The target is a DNA-binding LytR/AlgR family response regulator from Arcicella.

Target sequence: MKKLYLTKSSQIALNEILYLKSDENYTTVHTTNQERLLVARTLRVMQERINDEFTFIRISNNHVVNIHFMNGWRKEDKKLLIILEDGQELIVSRRRISDFREAIRKTPKAILLKKKQSQVKNIKTL

Starting nanobody, numbered sequentially along the chain: EVQLVESGGGLVKPGGSLRLSCAASGFTLSTDSMAWFRQAPGKEREFVSAILRSGSTIYADSVKGRFTISRDNAKNSLYLQMNSLRAEDTAVYYCARGTLDVIFTSGKSMNYWGQGTLVTVSS

Structure prediction before any mutation:
């Protein structure tokens, strides 16, 4: 089971992570069991420690999402929103849309068969 | 033995200020992660603020900009300065200690808890 080392003495299994959210100089880990874990490390450091950009996708300066818990994504005007299993919608920042599309393209099809709620801008459109 | 004793609670009008104290004994406060939690009647305990071994501070969104956590290593004490108090800040406030260098907002990472001090914000 792959794990994220939060600190020298603390770790969490990657499959327990819904998403990570930056809050200035610390990161909140949102878990699948609806707990929030506060870690005094930046989101950049946490993402580097995960070292799995196919599964954990940076969608903005403030969010890294576990694609296993994404229900889909949709386009609203020129915004791309991802939809999490708990119904939350998070905006993919404009400069990261290309990276998001590439991460989705590299994601195994079994993961991508998750339910989608609305129209989604698909990186396979050409 | 580890003990945490909160004090400084009381009745205060909205917009007022209070300073909570937590006196620690049986351990050196600066070597652990320390936190404030609160529980309003009929509600679940919620995270308020923490200070980690490194001195890094963390605040719940609901209290950011109004509350300040600090510690005094010489007095082995933890503090919570609460400004611009609101009715929704009414709760029993608990000092908590954890040996992990991370904090669960549920409080499950905290090994020791004080008895609590009541803060009432009311007209």
């Amino acid at each position: 089971m792959k794990k994220l080392y939060l600190t020298k003495s603390s770790q969490i299994a990657l499959n327990e992570i819904l998403y990570l959210k930056s809050d200035e100089n610390y990161t909140t880990v949102h878990t699948t069991n609806q707990e929030r874990l506060l870690v005094a490390r930046t989101l950049r450091v946490m993402q580097e420690r995960i070292n799995d950009e196919f599964t954990f996708i940076r969608i903005s300066n403030n969010h890294v999402v576990n694609i296993h818990f994404m229900n889909g994504w949709r386009k609203e005007d020129k915004k791309l929103l991802i939809i999490l299993e708990d119904g939350q919608e998070l905006i993919v920042s404009r400069r990261r849309i290309s990276d998001f599309r590439e991460a989705i393209r590299k994601t195994p099809k079994a993961i991508l068969l998750k339910k989608k709620q609305s129209q989604v801008k698909n990186i396979k459109t050409l | 033995e580890v003990q945490l004793v909160e004090s400084g609670g009381g009745l205060v009008k909205p917009g007022g200020s209070l300073r909570l104290s937590c006196a620690a004994s049986g351990f050196t406060l600066s070597t652990d992660s320390m936190a404030w939690f609160r529980q309003a009647p009929g509600k679940e305990r919620e995270f308020v603020s923490a200070i980690l071994r490194s001195g890094s501070t963390i605040y719940a969104d609901s209290v950011k900009g109004r509350f300040t956590i600090s510690r005094d290593n010489a007095k082995n004490s933890l503090y919570l300065q609460m400004n611009s108090l609101r009715a929704e800040d009414t709760a029993v406030y608990y000092c908590a200690r954890g040996t992990l260098d991370v904090i669960f907002t549920s409080g499950k990472s905290m090994n020791y808890w004080g008895q609590g001090t009541l803060v009432t914000v009311s007209s």

Every structure and outcome here reflects a computational prediction of the interface, not a laboratory measurement.

## Step 1: I58E, D101T, F104Y

For I58E in CDR2 with D101T and F104Y in CDR3, the model expects binding to hold. Neither version can be placed reliably on the target, so there are no contacts to interpret. The starting design remains the parent sequence.

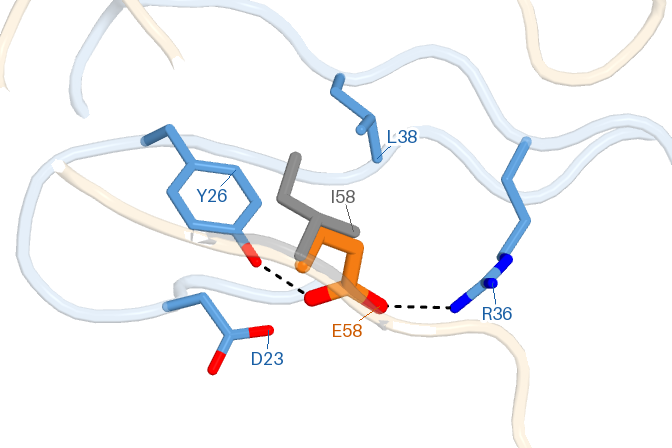
I58E with the old binder overlaid on the new pose, showing the old side chain in gray, the new in orange, and target Asp23, Tyr26, Arg36 and Leu38 in blue. These views use one predicted model apiece and draw its polar contacts as dashes; the text follows the consensus of the predictions, so the two can differ.

## Step 2: T57Y

The T57Y variant, altered in CDR2, probably binds the target better. With Thr57 the binder's placement is uncertain; with Tyr57 a defined pose emerges. The new ring only grazes target Asn25, so direct contact hardly explains the predicted gain. T57Y is carried forward.

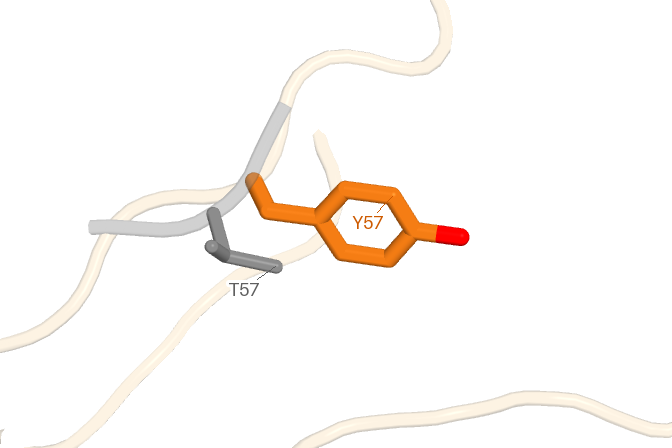
T57Y, with no target residue near enough to be drawn.

## Step 3: S56D, I58Y, F104K

The predicted binding outcome for S56D, I58Y and F104K, against the parent sequence, is a large loss. In the parent, Ser56 brushes target Ala40, Ile58 rests on target Tyr26 and Leu38, and Phe104 lies against target Glu35 and Leu37. The variant has no dependable pose. Lysine may cover Leu37 poorly, and tyrosine may fit badly at 58, but neither effect is isolated. The parent stays.

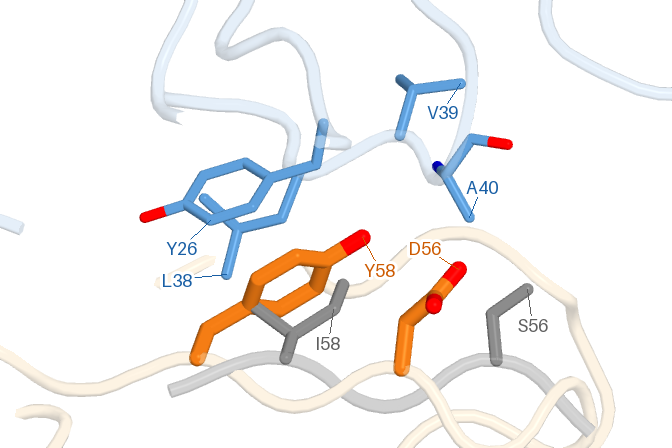
I58Y and S56D beside target Tyr26, Leu38, Val39 and Ala40.

## Step 4: I58F, D101S, F104Y

The I58F, D101S and F104Y replacements are predicted to leave the binder less able to bind. Phe58 keeps isoleucine's partners, target Tyr26 and Leu38, and Ser101, like aspartate, only skims the surface. Tyr104 retains target Leu37 but leaves Glu35.

Elsewhere, binder Leu52 settles on target Ala40, and binder Asp61 moves away from the similarly charged target Asp23. However, binder Tyr59 loses its backbone hydrogen bond to target Tyr26, which may help outweigh those benefits. Nothing is kept.

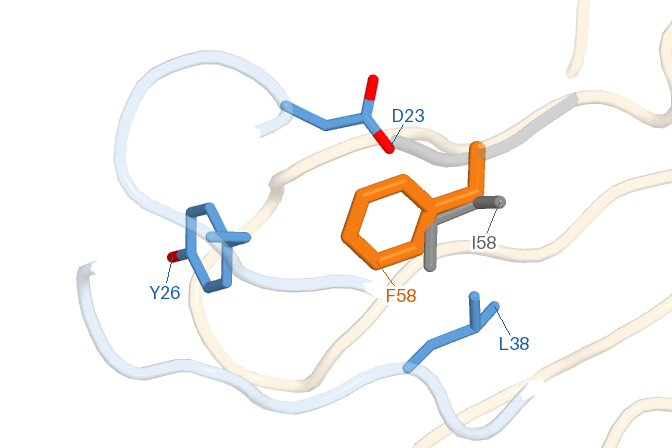
I58F with the old binder overlaid on the new pose, near target Asp23, Tyr26 and Leu38.

## Step 5: L52V, Y59W, V102E

Relative to the parent sequence, L52V and Y59W in CDR2 with V102E in CDR3 make a far poorer predicted binder. In the parent, Leu52 grazes target Ala40, Tyr59 bonds through its backbone to target Tyr26, and Val102 nestles among target Leu6, Ser10, Leu37 and Val39. The variant cannot be positioned with confidence. Burying a carboxylate in that largely hydrophobic patch is a plausible cause, though the other replacements may contribute. The parent stands.

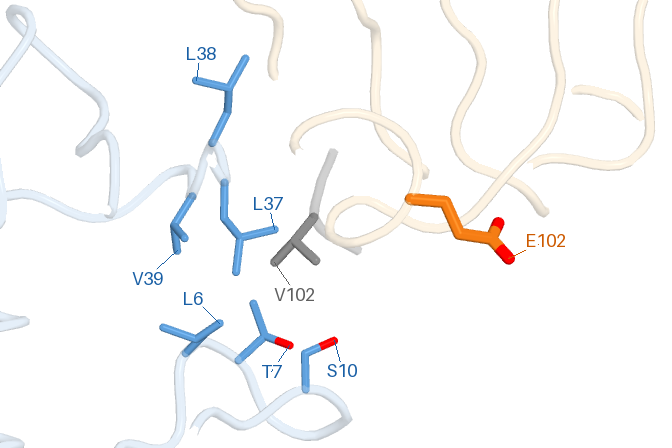
V102E with the variant overlaid on the earlier pose, among target Leu6, Thr7, Ser10, Leu37, Leu38 and Val39.

## Step 6: T99P, T105L

Carrying T99P and T105L in CDR3, the binder is expected to be weaker than the parent sequence. Neither residue at 99 touches the target consistently. Leu105 preserves threonine's backbone pairing with target Arg36 and its packing against Arg36 and Leu38.

The backbones of binder Leu105 and Ser106 gain hydrogen bonds to target Glu35, while binder Val102 comes off target Leu37 and binder Lys108 off Glu35. That lost packing may account for the decline. Both replacements are set aside.

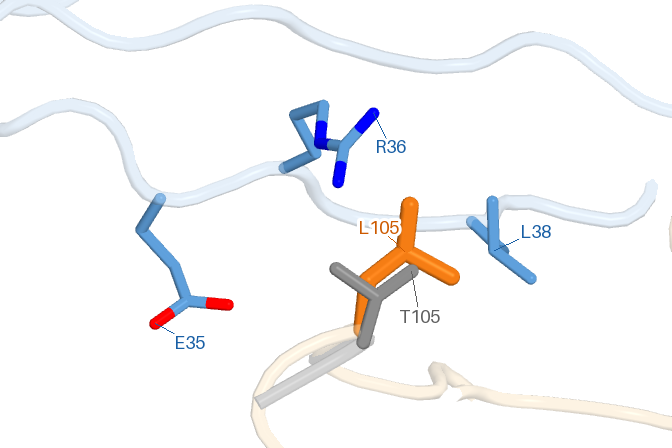
T105L beside target Glu35, Arg36 and Leu38.

## Step 7: L52F, Y57R, F104Y

For L52F, Y57R and F104Y, the model expects binding to rise. Where Leu52 only brushes target Ala40, the larger Phe52 lies against both Leu38 and Ala40. Position 57 stays peripheral, now grazing target Tyr26 instead of Asn25, and Tyr104 keeps phenylalanine's contacts with target Glu35 and Leu37.

The pose shifts, giving binder Asp101 a backbone pairing with target Ala40 and a salt bridge to Arg41, and separating binder Asp61 from target Asp23. Better packing and charge matching plausibly outweigh the loss of the Tyr59 bond to target Tyr26 and the Val102 contact with target Ser10. No single replacement can be credited, and all three are kept.

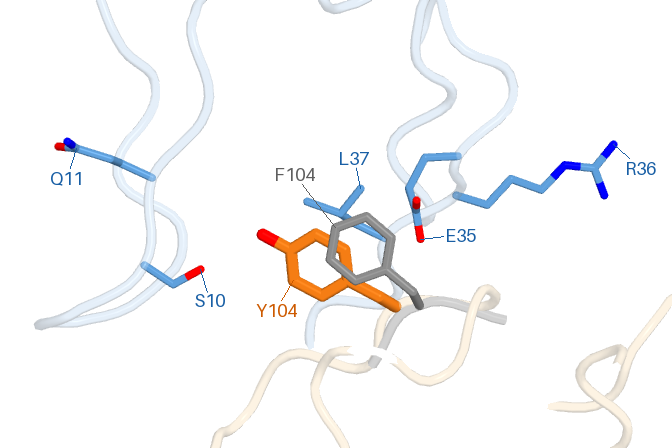
F104Y beside target Ser10, Gln11, Glu35, Arg36 and Leu37.

## Step 8: S56I, N111K

The S56I and N111K variant is predicted to bind the target better. In CDR2, Ser56 scarcely reaches target Asn25, whereas Ile56 presses against Asn25 and Tyr26. Position 111 in CDR3 has no lasting contact before or after. Added nonpolar surface against the target's ring is the visible explanation, although an indirect effect of lysine remains possible. Both enter the parent sequence.

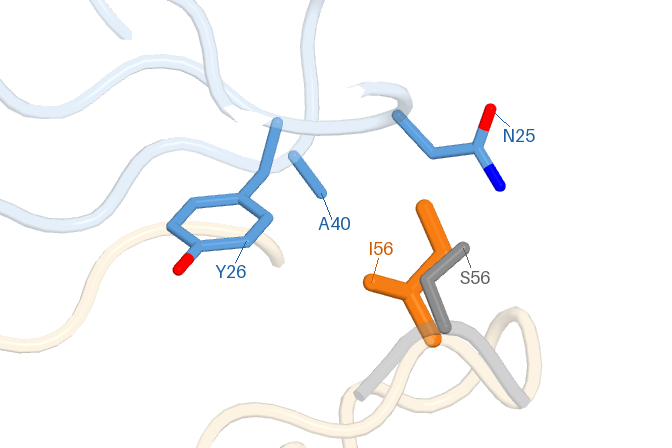
S56I beside target Asn25, Tyr26 and Ala40.

## Step 9: L100Q, V102A, S106R

The computed binding outcome for L100Q, V102A and S106R, all in CDR3, is a loss against the parent sequence. Val102 spans target Leu6, Thr7 and Val39, while the smaller Ala102 meets only Leu37. Gln100 gains contact with target Thr7. Arg106 trades serine's side-chain hydrogen bond to target Glu35 for a backbone bond and packing, without a salt bridge.

Binder Arg53 also approaches the positive target Arg41, and Ile56 leaves target Tyr26. Thinner hydrophobic cover and repulsion could both matter. The parent is retained.

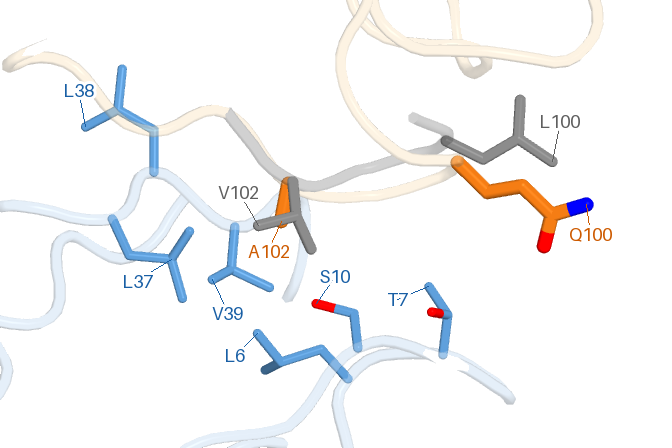
V102A and L100Q among target Leu6, Thr7, Ser10, Leu37, Leu38 and Val39.

## Step 10: I58L, Y104F

Relative to the parent sequence, I58L and Y104F make the modelled binder far poorer. Ile58 sits on target Tyr26 and Leu38, and Tyr104 on target Glu35 and Leu37, but the variant has no reliable placement. The contacts do not explain so large a response to moving a methyl branch and removing a hydroxyl. Neither replacement is kept.

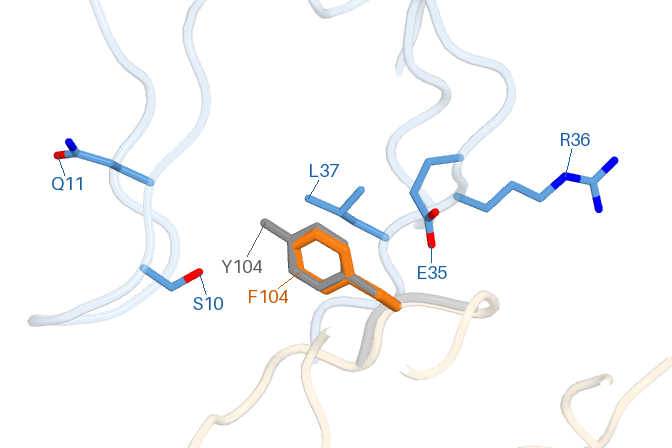
Y104F beside target Ser10, Gln11, Glu35, Arg36 and Leu37.

## Step 11: I58L, Y104W, S106W

Carrying I58L, Y104W and S106W, the binder is predicted to be much weaker than the parent sequence. Leu58 keeps the same partners, Trp104 adds target Ile12, and Trp106 lies on target Asn33 and Glu35, with a backbone bond to Glu35 replacing serine's side-chain bond.

Meanwhile, binder Ile56 loses target Tyr26 and binder Val102 loses target Val39. The bulky rings may disturb packing elsewhere, though I58L, shared with step 10, is also suspect. The parent stays.

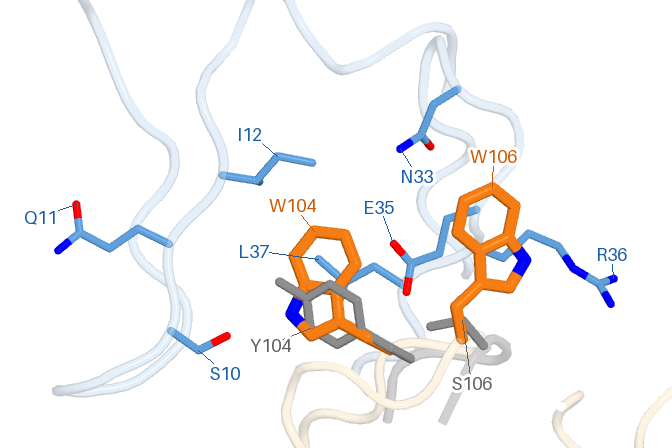
Y104W and S106W beside target Ser10, Gln11, Ile12, Asn33, Glu35, Arg36 and Leu37.

## Step 12: D101Q, T105S

For D101Q and T105S, the model expects binding to fall. Neutral Gln101 makes only glancing contacts, giving up aspartate's salt bridge to target Arg41, backbone pairing with Ala40 and packing against Thr7. Ser105 keeps threonine's bonds to target Arg36 and adds bonds to Glu35 but, lacking the methyl group, leaves Leu38. These losses apparently exceed the gains, which include a salt bridge from binder Lys64 to target Asp23. The parent is unchanged.

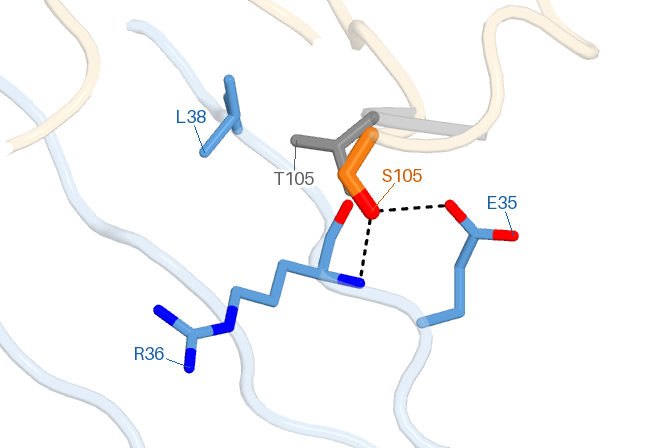
T105S beside target Glu35, Arg36 and Leu38.

## Step 13: F52S, Y104N, S106N

The F52S, Y104N and S106N variant is predicted to bind worse. Phe52 covers target Leu38, Val39 and Ala40, whereas Ser52 just reaches Ala40. Asn104 still meets target Leu37 but swaps ring packing against Glu35 for a hydrogen bond, and Asn106 bonds to Glu35 as serine does. Binder Lys64 again pairs with target Asp23. Polar contacts seem a poor substitute for the lost aromatic surface, and the parent stands.

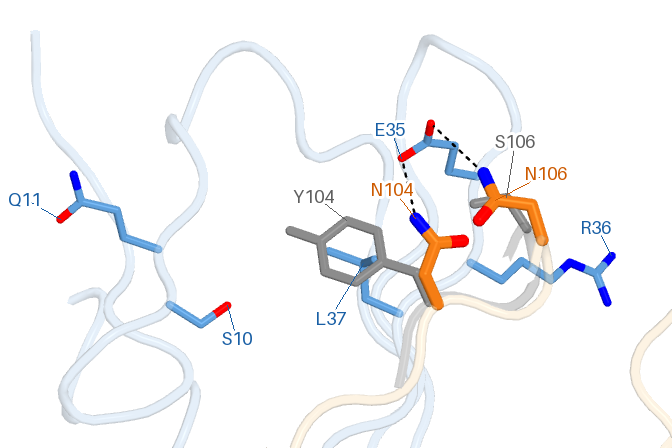
Y104N and S106N beside target Ser10, Gln11, Glu35, Arg36 and Leu37.

## Step 14: T99P, L100I, T105L

The predicted binding outcome for T99P, L100I and T105L, against the parent sequence, is a gain. Position 99 still has no consistent contact, and Ile100 now grazes target Thr7. Leu105 retains the backbone pairing with target Arg36 and packing against Arg36 and Leu38, but loses threonine's side-chain hydrogen bond. Binder Ile56 and Val102 leave target Tyr26 and Val39, respectively.

These contacts do not explain the improvement. Since T99P and T105L fare worse in step 6, the difference may lie in L100I or in the changed parent. All three are carried forward.

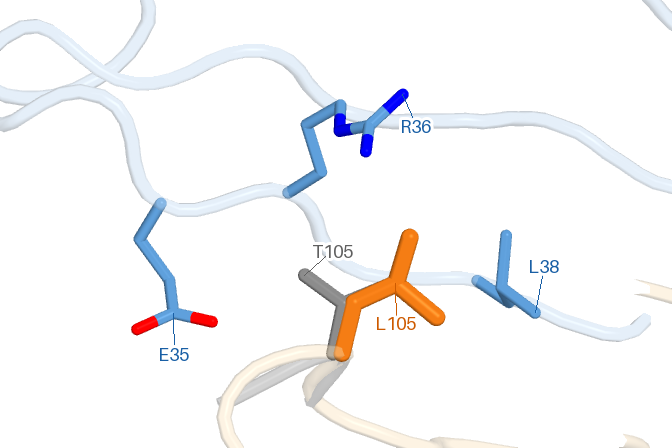
T105L beside target Glu35, Arg36 and Leu38.

## Step 15: I58L, I103W, L105F

The I58L, I103W and L105F replacements are expected to leave the binder far less able to bind. Leu58 keeps target Leu38 but exchanges Tyr26 for Asp23. In CDR3, Trp103 and Phe105 preserve the backbone pairing with target Leu38 and Arg36, yet their added bulk finds no new partners.

Binder Phe52, Ser54 and Ile56 gain contacts with target Tyr26, while Ser106 loses its hydrogen bonds to target Glu35 and Asp101 its packing against target Arg41. This suggests a less well seated CDR3. The variant is dropped.

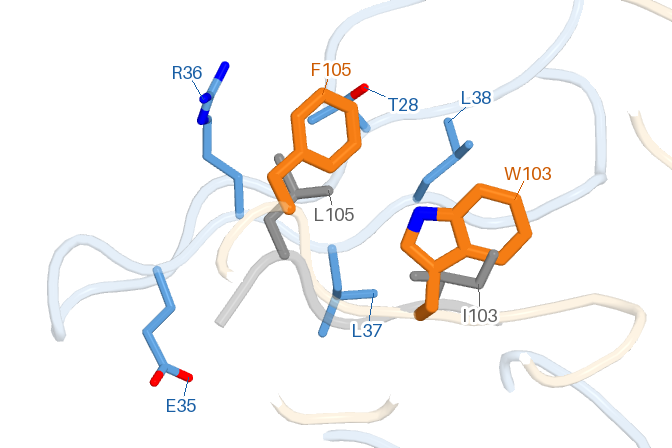
L105F and I103W beside target Thr28, Glu35, Arg36, Leu37 and Leu38.

## Resulting design

The best design comes from step 14 and is predicted to bind far better than the start, with a confidently modelled interface. It carries L52F, S56I, T57R, T99P, L100I, F104Y, T105L and N111K.

Final sequence: EVQLVESGGGLVKPGGSLRLSCAASGFTLSTDSMAWFRQAPGKEREFVSAIFRSGIRIYADSVKGRFTISRDNAKNSLYLQMNSLRAEDTAVYYCARGPIDVIYLSGKSMKYWGQGTLVTVSS

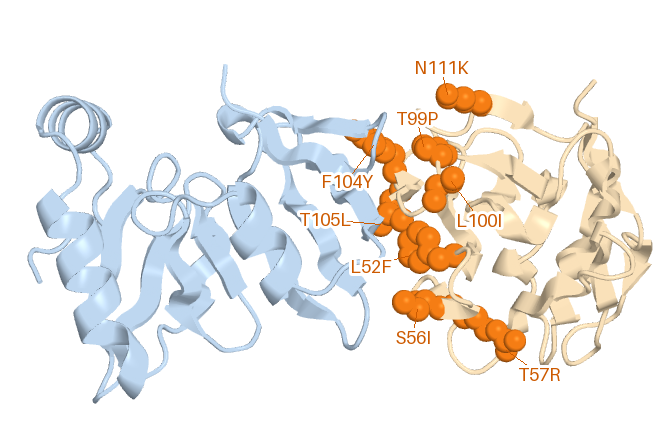
The final complex, with the target pale blue, the binder pale orange, and side chains that differ from the start as orange spheres.

## What the target wants

The predictions favor a CDR3 that runs along the target's Glu35 to Val39 strand and into the next loop, with the backbones of binder Asp101, Ile103 and Leu105 pairing with target Ala40, Leu38 and Arg36. The preferred side chains are an acid at 101 for target Arg41, a hydrophobic valine at 102 for Leu6, tyrosine at 104 across Glu35 and Leu37, moderate nonpolar bulk at 105 over Arg36 and Leu38, and a small hydrogen-bond donor at 106 for Glu35.

They also favor hydrophobic cover of target Leu38 by framework Phe47 and CDR2 Phe52 and Ile58, with Ile56 reaching target Asn25.

The changes to avoid, inferred from combined replacements, are charging or shrinking binder Val102, neutralizing Asp101, stripping the rings from 52 and 104, and adding bulkier aromatics at 103 to 106. Ile58 is best left alone, since every variant replacing it in a parent with a defined pose is predicted to bind worse, even with leucine.